Researcher: How does a small protein cover a patch of nonpolar side chains while also satisfying the charges and backbone groups around it? That is the problem posed by this site on large ribosomal subunit protein bL21, from the FCB group.

The target is: MYAIVEIAGQQFKVEKDQNLFVHRLNAHNEGESLSFDKVLLVDNGGNVKVGTPTVEGAKVTATVLEHLKGDKVIVFKKKRRKGYQKQNGHRQQFTKIKIDGITA

The starting minibinder is: GVVKEEIFEEEGFKVRKFYLKDGNLKFLAKNEKGIFIFITFTYDKKSDYYILRYLVSNDKTKEDQELYEIPYVSREEVFEDVKEILKEYQ

The predicted pose of the binder on its target:
């Protein structure tokens, strides 16, 4: 079972017990339990629930593990018809979270 | 909700294309190498243009997910952009 969830403006594929690095969640402390309700899709063994825009009643629960700085980067090619670019080497602020479960 | 679903193969991926009631699109694509790609095509009211967002995950290598955004994508051109994304990872 996996879900696609929007966290801090970005979409992630998540599964139970997965560790994930997201943009820093400034409002939350280490050890805090969180719930994300912007679930875009849930796939339970081939049974796909598609969000329109979100899957109603679905949520992803997680625990904040730590706040840190790292190299995870998302690059936008603005005003281009086509393009993207992965950018490395910039200091970015992240929060590491553990996915505790998916309710759908 | 979802008003239509199309299932097809493109660039070695099995693709499920979902048409949403608001005219937005979602694509779910998987290939035999374990590459997973989720794509959304959505209208952004604040910016007054369509955005193509996608994530790429490799279920076999468990590498970090890659997250991308392509602004200014037209409805006429969206499938060509989708094909190019899939071709990069085939």

Modeller: Everything said here about structures and binding comes from computed predictions, not measurements. Each variant is made from the best design so far and compared with it.

Researcher: What happens with Q to Y at position 65, in a binder loop?

Modeller: It ranks far lower and is dropped. Q65 rests against target K13 and hydrogen bonds to its backbone, whereas tyrosine lies against target F12. The ring is probably a poor substitute for an amide that satisfies the backbone.

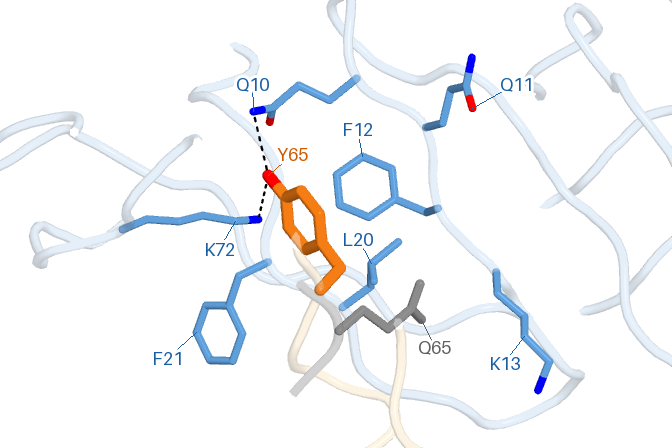
Q to Y at position 65, with the old side chain gray, the new one orange, and target residues including F12 and K13 blue. Here and below, any dashes link polar atoms that lie close in one sampled model; the text counts only contacts that most of the models share.

Researcher: And two strand mutations, T to V at position 40 and E to A at position 69?

Modeller: The calculation disfavors the pair. Valine lacks the hydroxyl that bonds T40 to target Q11. Alanine keeps the contact E69 has with target F76 and adds a backbone hydrogen bond to target K77. The lost bond may be the cost, but neither mutation is isolated.

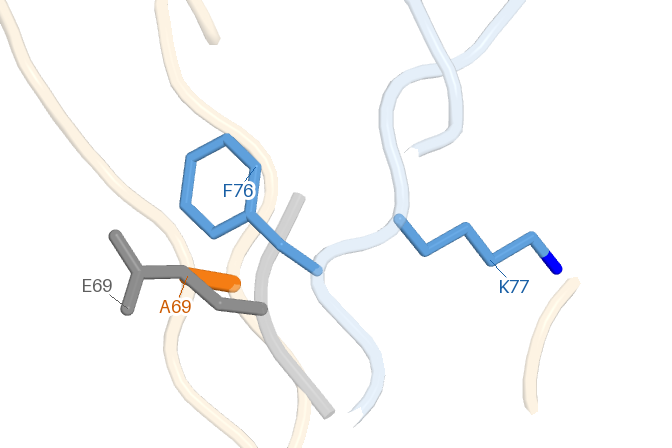
E to A at position 69, beside target F76 and K77.

Researcher: What about R to D at position 16, in the second strand?

Modeller: That is predicted to be very damaging. R16 leans on target V48, and with aspartate the binder has no reliable placement. A short acidic group plausibly cannot replace arginine's long chain and positive charge.

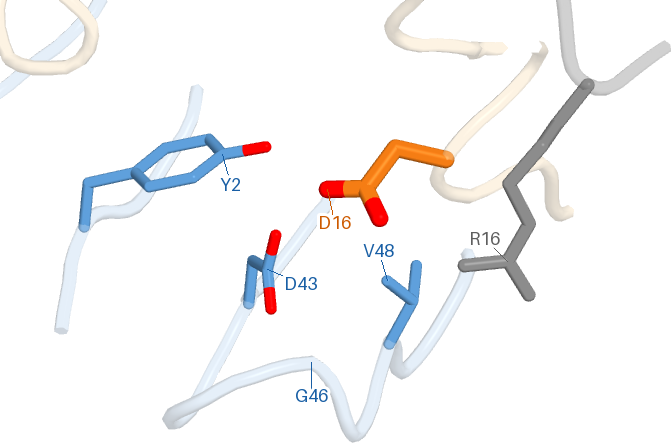
R to D at position 16, overlaid on the earlier pose near target D43 and V48.

Researcher: Take L to K at position 28, in the third strand, with E to I at position 77, in the helix.

Modeller: This variant ranks far lower. Originally L28 grazes target Y2 and V48, and E77 forms a salt bridge with target R81. Adding charge near nonpolar surface and removing an ion pair could both hurt, though the new pose is too uncertain to tell.

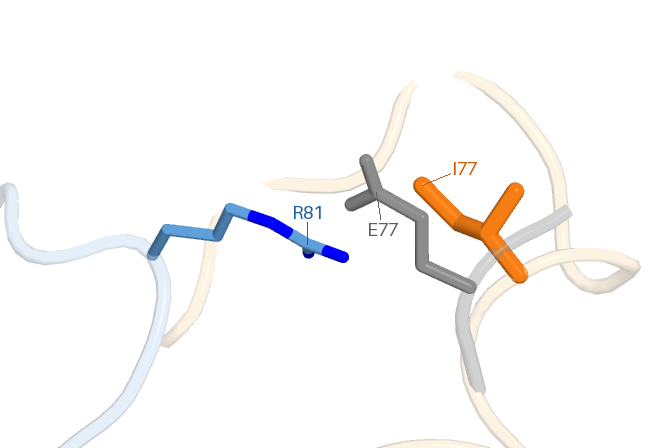
E to I at position 77, overlaid on the earlier pose near target R81.

Researcher: How do R to E at position 16 and E to Y at position 69 fare?

Modeller: They are strongly disfavored. No dependable arrangement replaces the contacts with target V48 and F76. Both acids at position 16 accompany large losses, suggesting that negative charge is unwelcome there, although the tyrosine may contribute.

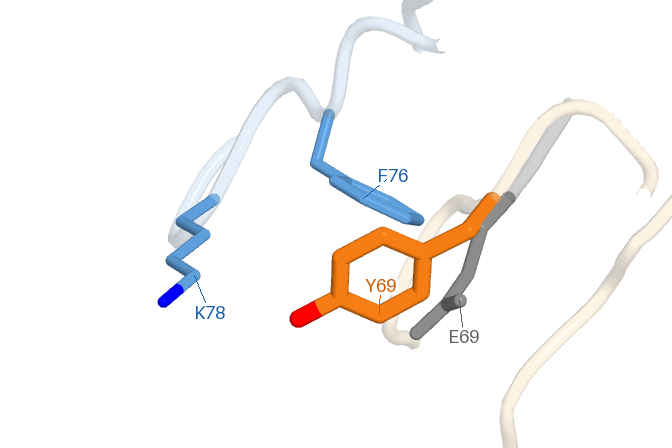
E to Y at position 69, overlaid on the earlier pose near target F76 and K78.

Researcher: And E to D at position 66, in the sixth strand, with E to I at position 88, in the helix?

Modeller: Together they rank lower. Neither acid at position 66 holds the target steadily, while isoleucine gives up the hydrogen bond from E88 to target Y84. That loss is the more visible candidate for the decline.

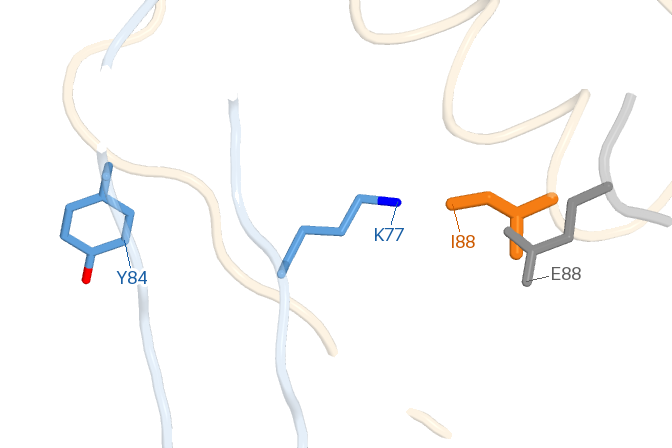
E to I at position 88, with target K77 and Y84.

Researcher: What of F to Q at position 38 and L to F at position 67, both in strands?

Modeller: The combination is predicted to be severely damaging. F38 sits on target I4, L40 and L41, and L67 on target Q10 and F12; the variant finds no convincing pose. Glutamine may cover the nonpolar patch poorly, and phenylalanine may crowd its neighbors.

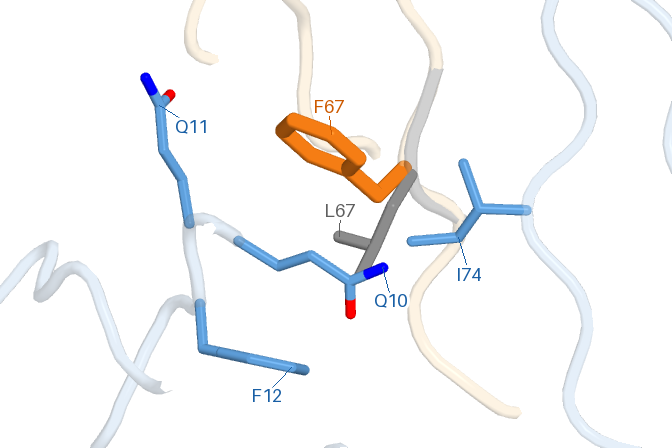
L to F at position 67, overlaid on the earlier pose near target Q10, Q11 and F12.

Researcher: Does G to S at position 1 matter?

Modeller: It is predicted to be tolerated, with essentially unchanged rank. Glycine only brushes target T52, and serine gains a backbone hydrogen bond there without evident benefit. The starting design remains the best design so far.

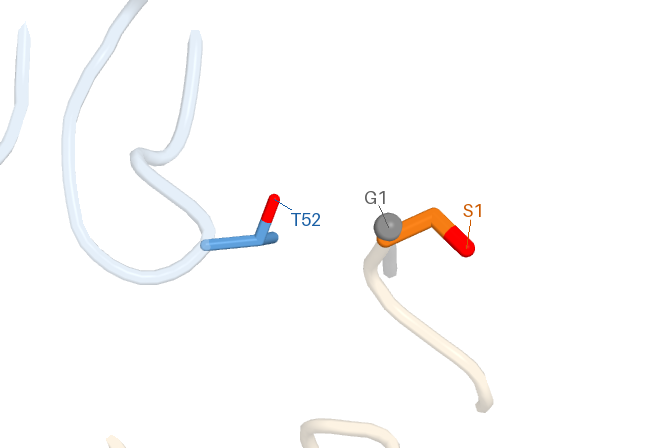
G to S at position 1, beside target T52.

Researcher: Consider L to Y at position 55, in the fifth strand, with Y to N at position 89, in the helix.

Modeller: That ranks far lower. L55 nestles against target I4, Q11 and F12, while Y89 has no lasting target contact. The variant's placement is unreliable. Tyrosine may fit badly at position 55, but an effect of N89 on the binder's fold is also possible.

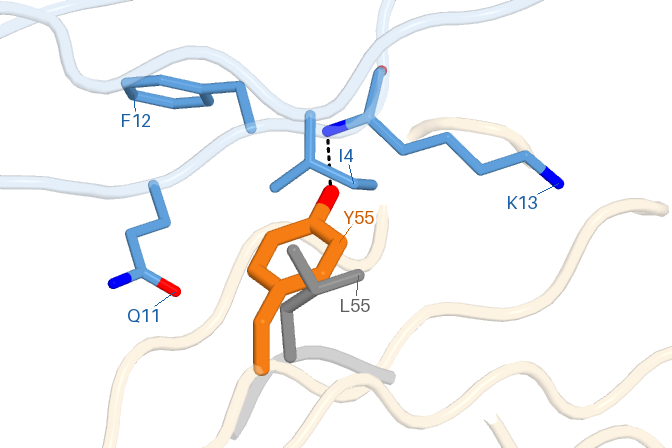
L to Y at position 55, with target I4, Q11, F12 and K13.

Researcher: What about L to S at position 28 and E to P at position 69?

Modeller: The calculation strongly disfavors them. L28 starts lightly against target Y2 and V48, and E69 against target F76; afterward no clear binding mode emerges. Serine offers less nonpolar surface, and proline, lacking a backbone amide hydrogen, could disrupt the strand.

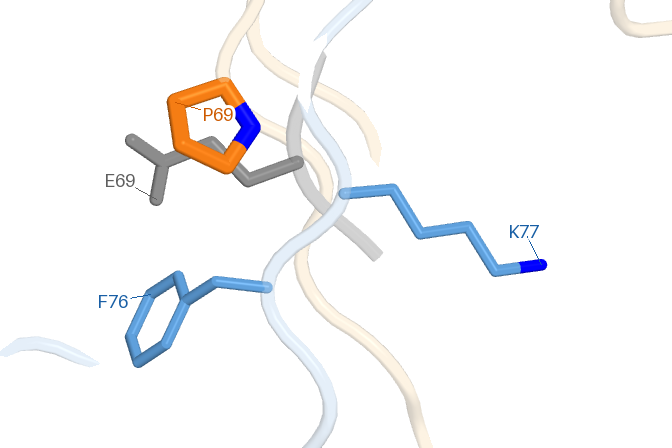
E to P at position 69, with target F76 and K77.

Researcher: And T to R at position 40 with L to N at position 67?

Modeller: This pair ranks higher and becomes the best design so far. Arginine keeps the hydrogen bond to target Q11, lies along target Q11 and L40, and reaches target E6 for a salt bridge. Asparagine stays against target Q10, trading leucine's F12 contact for packing and a backbone hydrogen bond at target Q11. Both seem to match polar groups bordering the nonpolar patch, so the credit cannot be divided.

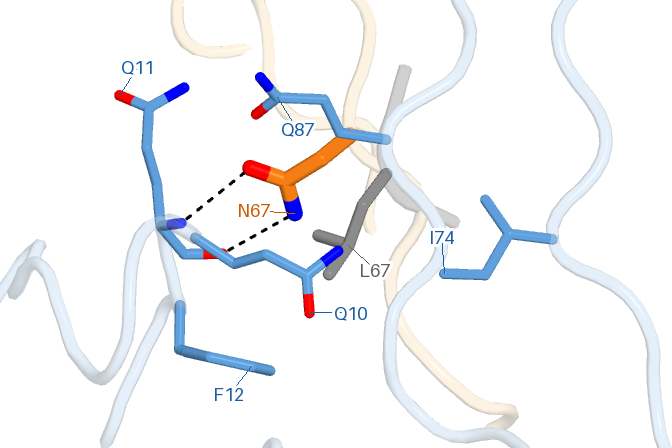
L to N at position 67, with target Q10, Q11 and F12.

Researcher: On that background, what does G to R at position 1 do?

Modeller: It ranks lower, so glycine stays. Like serine, arginine turns a faint touch on target T52 into a backbone hydrogen bond. The contacts do not explain the decline.

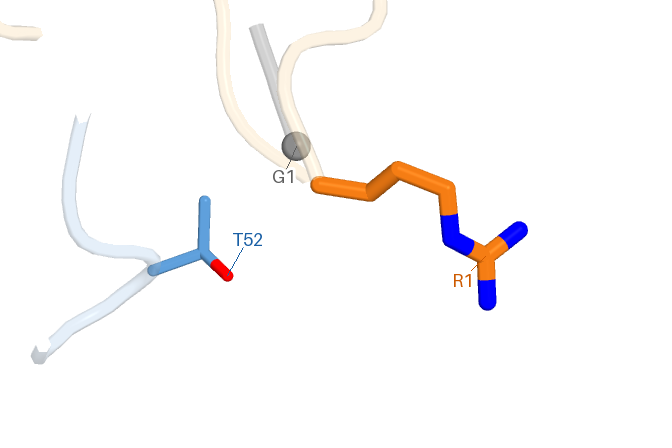
G to R at position 1, beside target T52.

Researcher: How about D to E at position 59, in a loop?

Modeller: It is favored by the calculation and carried forward. D59 has a salt bridge with target K13, yet the longer glutamate has no steady partner. Elsewhere, binder F38 gains contact with target Q11, binder K62 a backbone hydrogen bond with target Q18, and binder E63 contact with target N19. Releasing the bridge may let the loop settle more usefully.

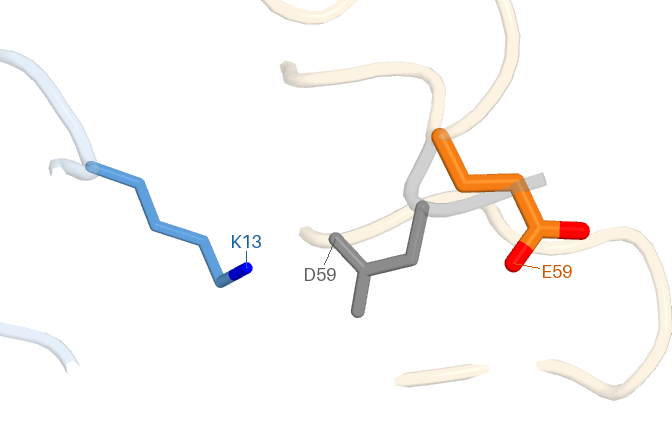
D to E at position 59, with target K13.

Researcher: Take F to Q at position 36, in the fourth strand, and E to Q at position 77.

Modeller: They are predicted to be damaging. F36 covers target Y2, I4 and K13; glutamine hydrogen bonds to Y2 and K13 but leaves I4. Q77 loses the salt bridge to target R81. The new bonds apparently do not repay the lost nonpolar cover and charge pairing.

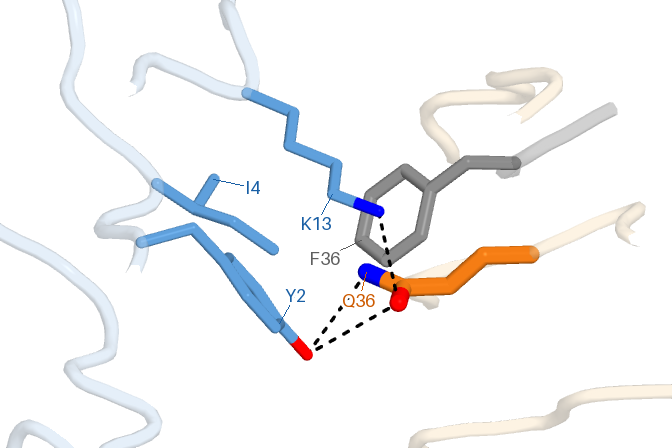
F to Q at position 36, with target Y2, I4 and K13.

Researcher: And E to L at loop position 63, with E to R at position 77?

Modeller: The variant ranks lower. E63 lies against target N19 and F21 and pairs its backbone with that of F21, none of which leucine maintains. Binder K62 also loses its links to target E15 and Q18. R77 puts positive charge beside target R81, so repulsion and loop displacement are both plausible causes.

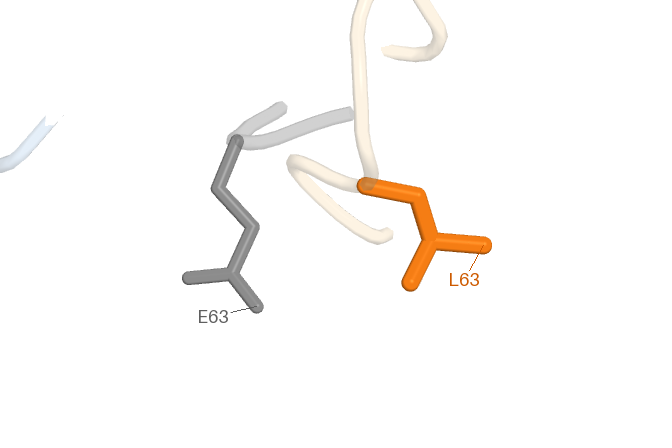
E to L at position 63, with the old binder overlaid on the new pose and no target residue near enough to draw.

Researcher: What follows from Y to V at position 72, in a loop?

Modeller: The rank is about the same, and the mutation is not kept. Tyrosine merely skims target R81 and valine has no persistent contact, suggesting that the ring contributes little.

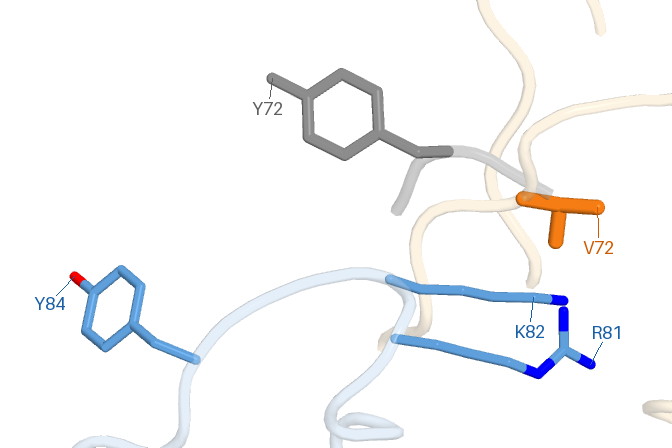
Y to V at position 72, with target R81, K82 and Y84.

Researcher: What about L to I at position 55 with E to Y at helix position 84?

Modeller: They are heavily disfavored. Isoleucine still meets target I4, Q11 and F12 and adds K13, while either residue at position 84 hardly reaches target R80. However, binder F38 and N67 lose packing against target Q11, and binder Q65 against target L20. Isoleucine's branching near the backbone may unsettle these neighbors, though its effect is not isolated.

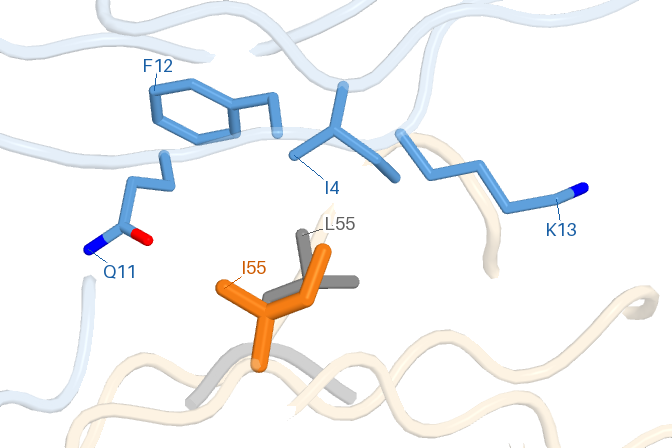
L to I at position 55, with target I4, Q11, F12 and K13.

Researcher: And the loop mutations D to V at position 64 and Y to R at position 72?

Modeller: The calculation favors them, and both enter the best design so far. Position 64 exchanges a salt bridge with target K72 for nonpolar contact with target F21. R72 has no stable partner, losing tyrosine's faint touch on target R81, while binder P71 gains contact with target K78. Valine against an aromatic ring is a reasonable explanation, but arginine could help indirectly.

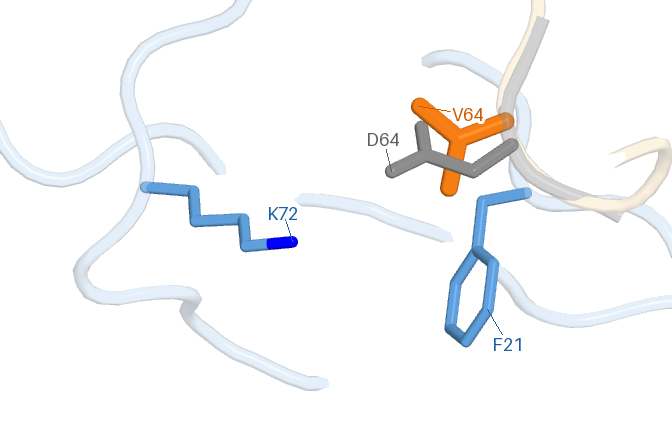
D to V at position 64, with target F21 and K72.

Researcher: How do the strand mutations L to T at position 20 and K to N at position 26 fare?

Modeller: They rank lower and are dropped. Threonine retains leucine's contact with target T52 and adds V50. K26 hydrogen bonds to the backbone of target L40, G51 and P53, and asparagine loses all of this, probably for lack of reach. Binder F38 and V64 lose packing too, and either mutation could contribute.

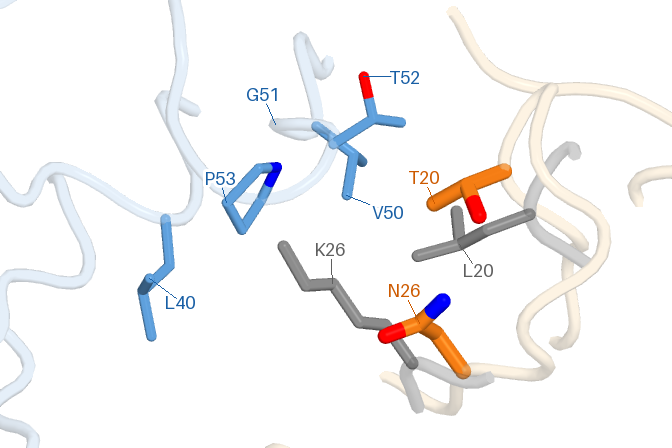
L to T at position 20 and K to N at position 26, with target L40, V50, G51, T52 and P53.

Researcher: Which design comes out best overall?

Modeller: The one combining T to R at position 40, D to E at position 59, D to V at position 64, L to N at position 67 and Y to R at position 72. It ranks far higher than the start, and its interface is predicted with confidence.

Its sequence is: GVVKEEIFEEEGFKVRKFYLKDGNLKFLAKNEKGIFIFIRFTYDKKSDYYILRYLVSNEKTKEVQENYEIPRVSREEVFEDVKEILKEYQ

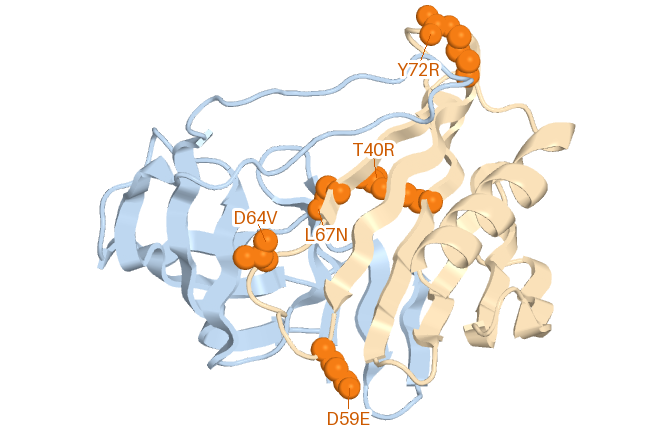
The whole final complex, with the target pale blue, the binder pale orange, and side chains that differ from the start as orange spheres.

Researcher: So what does this target want from a binder?

Modeller: The predictions favor a nonpolar center, with binder F36, F38 and L55 gathered around target I4. Around it they favor polar groups of suitable reach: binder R40 for target E6 and Q11, and binder K26, Q65 and N67 for the target's backbone. In the preferred loop, binder E63 and V64 meet target F21, and binder K62 pairs with target E15. Much of this evidence comes from paired mutations, so individual assignments are tentative.

The predictions argue against an acid at binder position 16, tyrosine at 65 and arginine at 1. Less directly, they disfavor glutamine at 36 or 38, reshaping L55, shortening K26, polar residues at 28, proline at 69 and positive charge at 77. A salt bridge is not automatically worth keeping: the favored design gives up those at positions 59 and 64 and gains packing and backbone hydrogen bonding nearby.